The target is HypC, a small bacterial protein that helps assemble hydrogenases. Its binding site has two parts: a set of strands with a short turn, where small and hydrophobic residues sit among charged ones, and a helical surface bearing leucines and glutamates.

Target sequence: MCLAIPSEIVEIRDQTATIDLAGVRREVSLLLLPEEASVGDYVLVHAGFAIQKIDKEAAEETLLLLEEIAAKENA

The starting binder, an antibody Fv: VH: QVQLVQSGAEVKKPGASVKVSCKAFGYTSLSAAIHWVRQAPGQGLEWVGWIIPVIGETNYAQKFQGRVTMTRDTSISTAYMELSRLRSDDTAVYYCARSAKGSDGTWFIGYWGQGTMVTVSS VL: DIQMTQSPSSVSASVGDRVTIACRASQSVSSFLNWYQQRPGKAPQLLIYAASRLASGVPSRFSGSGSGTDFTLTINSLQPEDFATYYCQQDRSETSTFGGGTKLEIK

Predicted structure:
Amino acid sequence: MCLAIPSEIVEIRDQTATIDLAGVRREVSLLLLPEEASVGDYVLVHAGFAIQKIDKEAAEETLLLLEEIAAKENA
Amino acid sequence: QVQLVQSGAEVKKPGASVKVSCKAFGYTSLSAAIHWVRQAPGQGLEWVGWIIPVIGETNYAQKFQGRVTMTRDTSISTAYMELSRLRSDDTAVYYCARSAKGSDGTWFIGYWGQGTMVTVSS
Amino acid sequence: DIQMTQSPSSVSASVGDRVTIACRASQSVSSFLNWYQQRPGKAPQLLIYAASRLASGVPSRFSGSGSGTDFTLTINSLQPEDFATYYCQQDRSETSTFGGGTKLEIK
């Protein structure tokens, strides 16, 4: 399943960000993000790109929904 | 506080497989990554891989690609690591370890299971 | 993969001494560097995260410093219970790696 996953930006260098999801870090490109990003922002990530900023509450709700989906698929 | 309890020791023959479980108890277990780390007798810590339980995504150290599978059952807060085609140099204590987020918002690997001894011998 | 090199591999010291353990990364890990203590027969325990932040319950005689590629764990006023093996670990990248460990023996 290919999902846009919410993640927190923890470091920015040029057009690259280090993002954190669940304590796992990876680099993503900011080249497709239509607005300026800052450390602490939440972004949706797809295919190695940040594609949209979202607020923290929306990111948390999305993760809870994904958790519910995962639990139902296993049941 | 979060507590990780692993399944009991295993003795296996070369060529077999082993599946180790890691059950989380306590405050919350749902969104944090679970790492697997092993330690051969008298040796250092070796990272095996991680799983992100909420989405089921995994990543394995190159050395274990093709032999390790990490899974989870979110309904019972349990992660699993299965290692196949065992050989004697897979003899080690296998630990699970869970990421946590502090009140300062910083992620760290803060909770370790007690370890599961896997012995591979003829 | 990011390689982590620890030095020394072992050290002998007396109670009350100051001990310094070094960890070097093959490429920058920023401040995403953790330190663990492992006593014989026990699981590792987190001492330091994010290079310099002391984990809850860890005595203040432990401190961490560094960023980028060079990191140091310092133990001030060594105590008998500090006899253990110490590991650094990077969690900057998608893969994680541990240093080879430093065995601290109390003389």

Binder residues are marked HC (heavy chain) or LC (light chain) and numbered sequentially along each chain; unmarked residues are the target's. All structures and binding outcomes here are computational predictions, not measured results. Each trial makes swaps in the template, the best design so far.

Trial 1 makes the swap HC Ser99Thr in CDR-H3, where serine only grazes Ala22 and Gly23 in the target's turn. Given this swap, the binder is predicted to bind better. Threonine hydrogen-bonds to the Ala22 backbone, although HC Ala33 loses its own bond there. The branched side chain may hold its hydroxyl in a more useful orientation. This becomes the template.

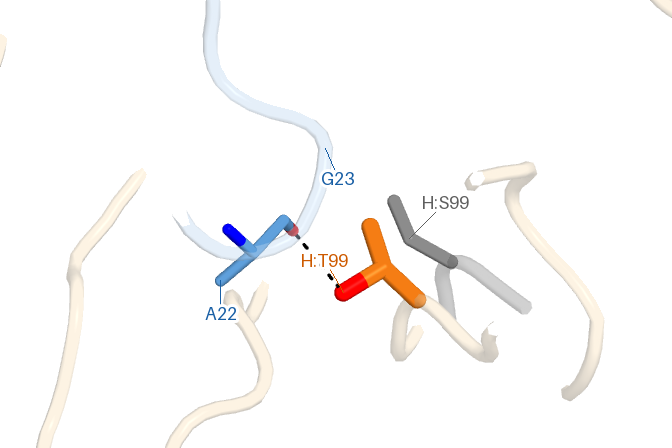
HC Ser99Thr beside Ala22 and Gly23, with the old side chain gray, the new one orange and target residues blue. The close-ups each come from a single predicted structure, whose polar contacts are dashed; the description keeps to bonds found in a majority of the models.

Trial 2 combines HC Glu57Leu, HC Trp107Phe and LC Phe32Ser. The glutamate forms a salt bridge with Arg26; the tryptophan covers Asp20, Ala22 and Gly23 and bonds through its backbone to Arg25; the phenylalanine rests on Val10 and Arg25. Per the model, the trio probably lowers affinity sharply, so it is dropped. HC Leu57 touches Arg26 without pairing charges, HC Phe107 loses the Arg25 bond, and LC Ser32 trades packing for a hydrogen bond to Arg25. LC Asp91 also loses its salt bridge to Arg25. A loosened grip on both arginines is a plausible cause.

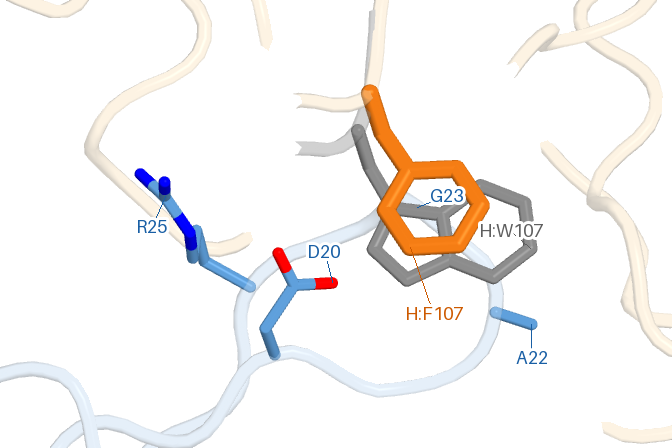
HC Trp107Phe with Asp20, Ala22, Gly23 and Arg25.

Trial 3 tries HC Leu30Trp, HC Val54Phe and HC Glu57Asp. The leucine lies against Glu67 and Ala71, the valine against Leu66 and Glu67, and the glutamate pairs with Arg26. Under this variant, the interaction is predicted to be about the same, and the template stays. Both rings reach Leu63 and aspartate keeps the salt bridge, but HC Ser31 loses its bonds to Glu67. Gains and losses may cancel.

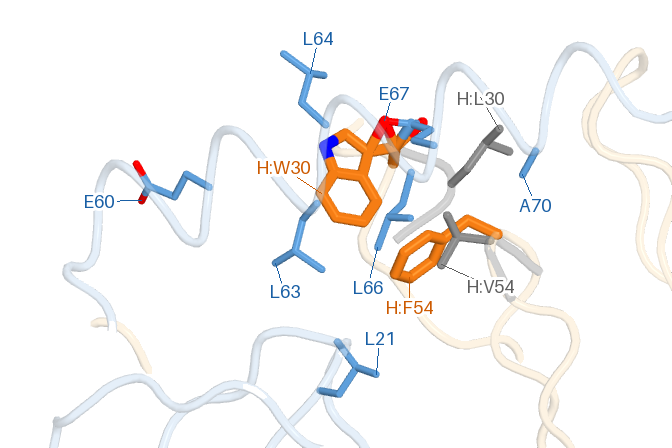
HC Val54Phe and HC Leu30Trp near Leu63, Leu66 and Glu67.

Trial 4 pairs HC Ala32Ile, at a position skimming Ala22, with HC Trp107Val, at the residue covering the turn. With these swaps, the binder is predicted to bind worse, and neither is kept. Isoleucine adds no real contact, while valine keeps the backbone bond to Arg25 but no longer reaches Ala22. It may be too small to cover the turn.

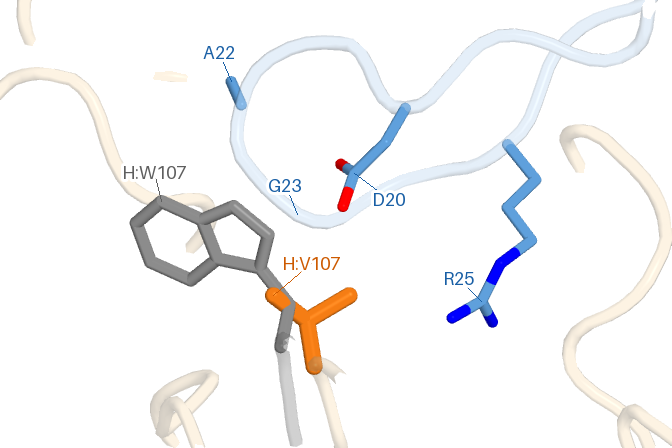
HC Trp107Val with Asp20, Ala22, Gly23 and Arg25.

Trial 5 makes HC Ile52Asn and HC Thr99Pro. The isoleucine, in CDR-H2, nestles against Leu21 and Val24, and the threonine bonds to Ala22. Per the model, the pair probably lowers affinity, so the template stands. Asparagine hardly meets Leu21, and proline touches Ala22 but cannot donate a hydrogen bond. Either the lost hydrophobic packing or the lost bond could be responsible.

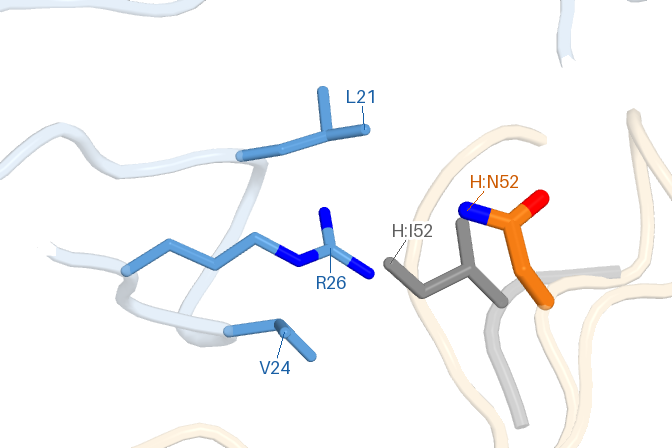
HC Ile52Asn with Leu21, Val24 and Arg26.

Trial 6 combines HC Ile55Leu and LC Asp91Arg. The isoleucine brushes Ile5 and Leu21; the aspartate, in CDR-L3, holds Arg25 by a salt bridge and a backbone hydrogen bond. Under this variant, interaction is expected to be strongly disfavoured, and it is discarded. The leucine settles against Ile5. The new arginine reaches Asp20 and Gly23 but puts positive charge beside Arg25, and LC Glu94 loses its backbone bond to that residue. Repulsion probably outweighs the new contacts.

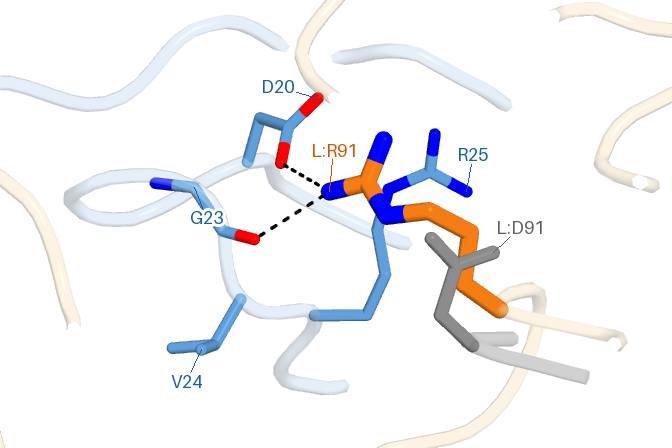
LC Asp91Arg with Asp20, Gly23, Val24 and Arg25.

Trial 7 makes HC Ser29Asn in CDR-H1, where serine hydrogen-bonds to Glu67. Given this swap, the binder is expected to bind much as before, so it is not adopted. Asparagine finds no lasting contact, and HC Ser31 also lets go of Glu67. These bonds may be worth little because water can replace them.

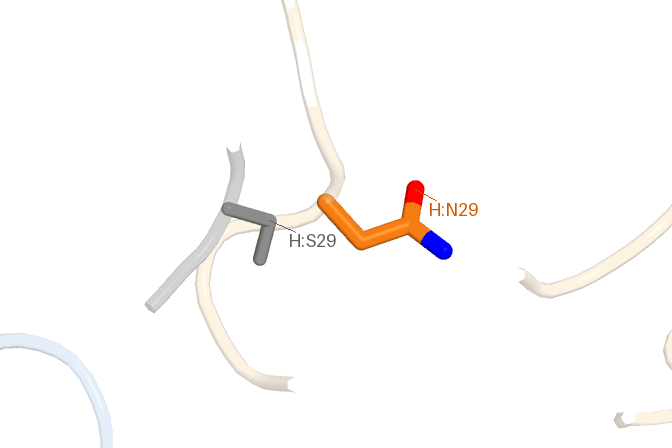
HC Ser29Asn, with the old binder laid onto the new pose and no target residue near enough to draw.

Trial 8 tries LC Ser30Asn and LC Asp91Gln, changing a hydrogen-bond partner of Glu11 and the charged partner of Arg25. Per the model, these swaps probably lower affinity, and they are set aside. Asparagine keeps the Glu11 bond. Glutamine keeps the backbone bond to Arg25 but forfeits the salt bridge, while LC Arg92 loses Thr18 and Glu27. This suggests that the negative charge matters, beyond simple polarity.

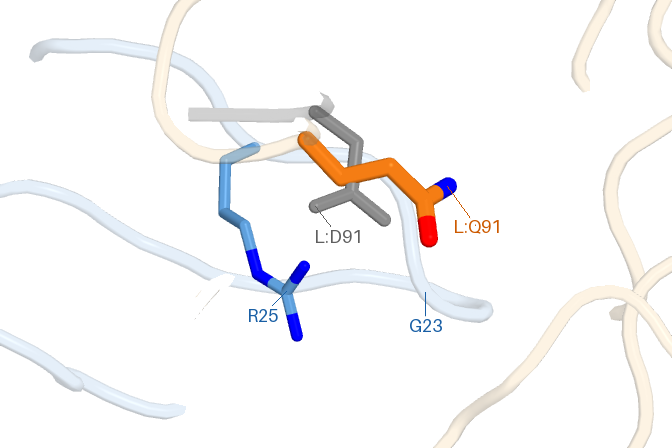
LC Asp91Gln with Gly23 and Arg25.

Trial 9 pairs HC Ser31Asn with HC Gly56Asp. The serine lies against Glu67 and bonds to it through both backbone and side chain; the glycine has no stable contact. Under this variant, interaction is predicted to be favoured, and it becomes the template. Asparagine retains only the backbone bond, and aspartate finds no regular partner. The contacts do not explain the gain.

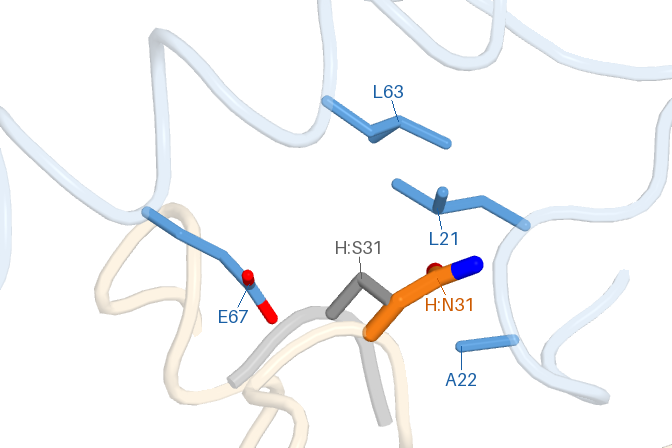
HC Ser31Asn with Leu21, Ala22, Leu63 and Glu67.

Trial 10 makes HC Leu30His and LC Asp91Leu. The old leucine leans on Glu67 and bonds to it through the backbone, while the aspartate pairs with Arg25. If given these swaps, the binder is predicted to bind worse, so the template is unchanged. Histidine still touches and bonds to Glu67, but Arg25 loses its salt bridge and its backbone bond to LC Glu94. Removing the aspartate is again the likely cause, though it has not been changed alone.

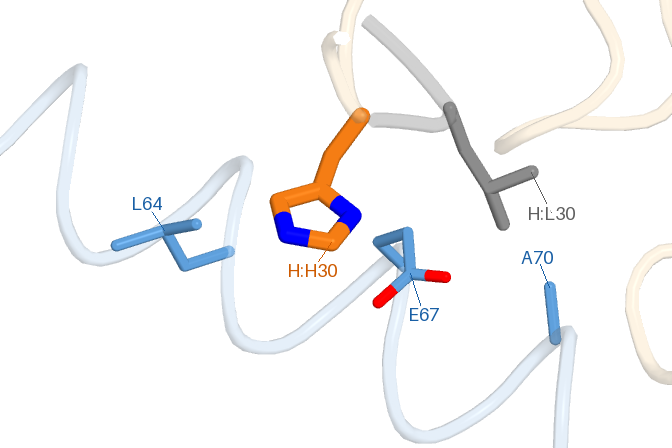
HC Leu30His with Leu64, Glu67 and Ala70.

Trial 11 combines HC Ser29Arg and LC Ser96Ile. The first serine bonds to Glu67, and the second makes no consistent contact. Per the model, the pair probably boosts affinity, and both enter the template. Arginine forms salt bridges with Glu60 and Glu67, HC Asn31 now meets Leu63, and isoleucine gains no firm contact. Charge pairing is a tempting explanation, but this trial cannot separate the swaps.

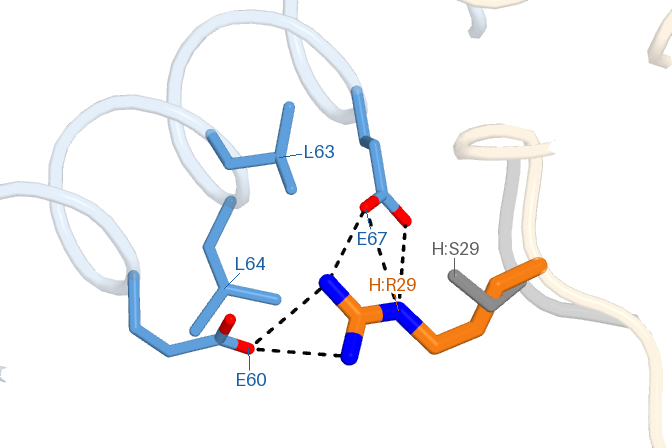
HC Ser29Arg with Glu60, Leu63, Leu64 and Glu67.

Trial 12 tries HC Arg29Ser, at the residue bridging those glutamates, with LC Ser93Thr, at one grazing Arg25. Under this variant, interaction is expected to be essentially unaffected, and the template keeps its arginine. Serine restores a simple hydrogen bond to Glu67, and threonine remains marginal. Either the salt bridges add little or threonine offsets their loss.

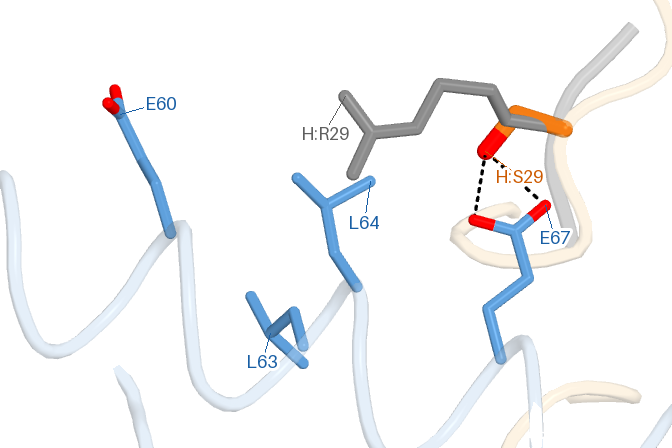
HC Arg29Ser with Glu60, Leu63, Leu64 and Glu67.

Trial 13 makes LC Ser93Thr alone, at the fringe of Arg25. With this swap, the binder is predicted to bind no differently, and it is not kept. Threonine scarcely reaches Arg25, though HC Ile55 gains contact with Ile5. Compensation in trial 12 now looks unlikely, so the gain in trial 11 may owe something to LC Ile96, for reasons the contacts do not show.

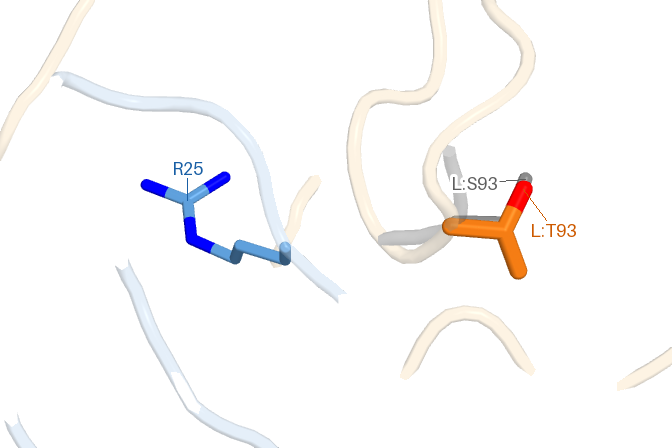
LC Ser93Thr beside Arg25.

Trial 14 makes LC Ser31Arg in CDR-L1, where serine has no settled contact. Per the model, this probably does not alter affinity, and the template stays. Arginine merely brushes Val10, apparently finding no target partner for its charge.

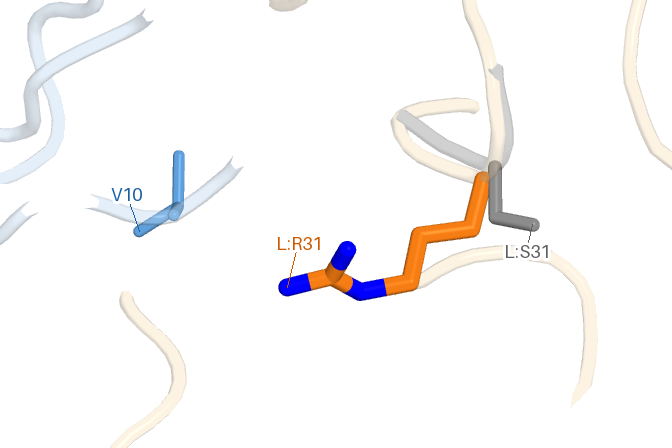
LC Ser31Arg beside Val10.

Trial 15 combines HC Pro53Leu, LC Ser31Arg and LC Thr95Tyr. The proline just reaches Ala70, and the other two residues have no lasting contact. Under this variant, interaction is predicted to be favoured, and all three are kept. None of the new side chains engages the target firmly, but HC Leu30 regains its backbone bond to Glu67 and HC Ile52 gains packing against Leu21. The effect may be indirect, through loop shape. Since LC Ser31Arg alone makes no evident difference, one or both of the other swaps probably matter.

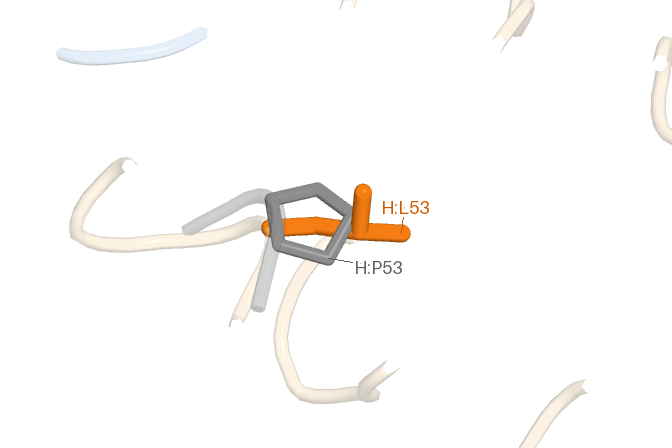
HC Pro53Leu, with no target residue near enough to draw.

This last template is the best design overall and is predicted to bind far better than the start. It carries HC Ser29Arg, HC Ser31Asn, HC Pro53Leu, HC Gly56Asp, HC Ser99Thr, LC Ser31Arg, LC Thr95Tyr and LC Ser96Ile.

Final sequence: VH: QVQLVQSGAEVKKPGASVKVSCKAFGYTRLNAAIHWVRQAPGQGLEWVGWIILVIDETNYAQKFQGRVTMTRDTSISTAYMELSRLRSDDTAVYYCARTAKGSDGTWFIGYWGQGTMVTVSS VL: DIQMTQSPSSVSASVGDRVTIACRASQSVSRFLNWYQQRPGKAPQLLIYAASRLASGVPSRFSGSGSGTDFTLTINSLQPEDFATYYCQQDRSEYITFGGGTKLEIK

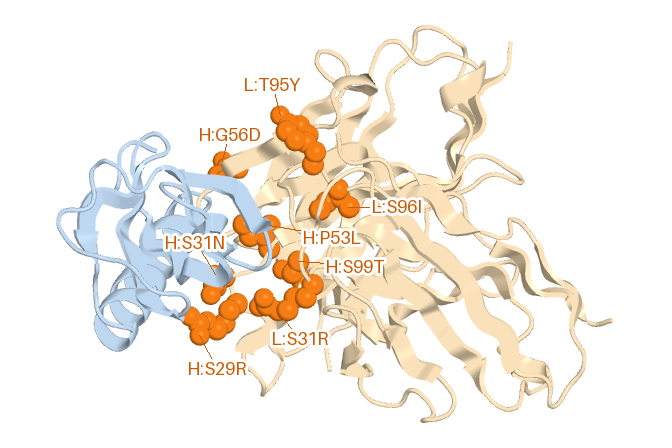
The final complex, with the target pale blue, the binder pale orange and side chains that differ from the start as orange spheres.

The predictions favour a binder that encloses the target's turn and matches the charges beside it. At the turn, that means a broad aromatic at HC 107, hydrophobic HC Trp50 and HC Ile52 against Val24, and threonine at HC 99 bonding to the Ala22 backbone, the only gain traced to a single swap. Beside it, LC Asp91 pairs with Arg25, LC Phe32 covers Val10 and Arg25, either acidic residue at HC 57 meets Arg26, and LC Arg92 pairs with Glu11 and Glu27.

The helix around Glu67 appears more forgiving, accepting serine, asparagine or arginine at HC 29 and larger hydrophobic residues at HC 30 and HC 54. Loop positions with little direct contact may also help. As far as combined swaps can show, the changes to avoid are shrinking the aromatics at HC 107 and LC 32, making HC 52 polar, removing the hydroxyl at HC 99, and taking away the acids that face the target's arginines, especially by placing a positive charge at LC 91.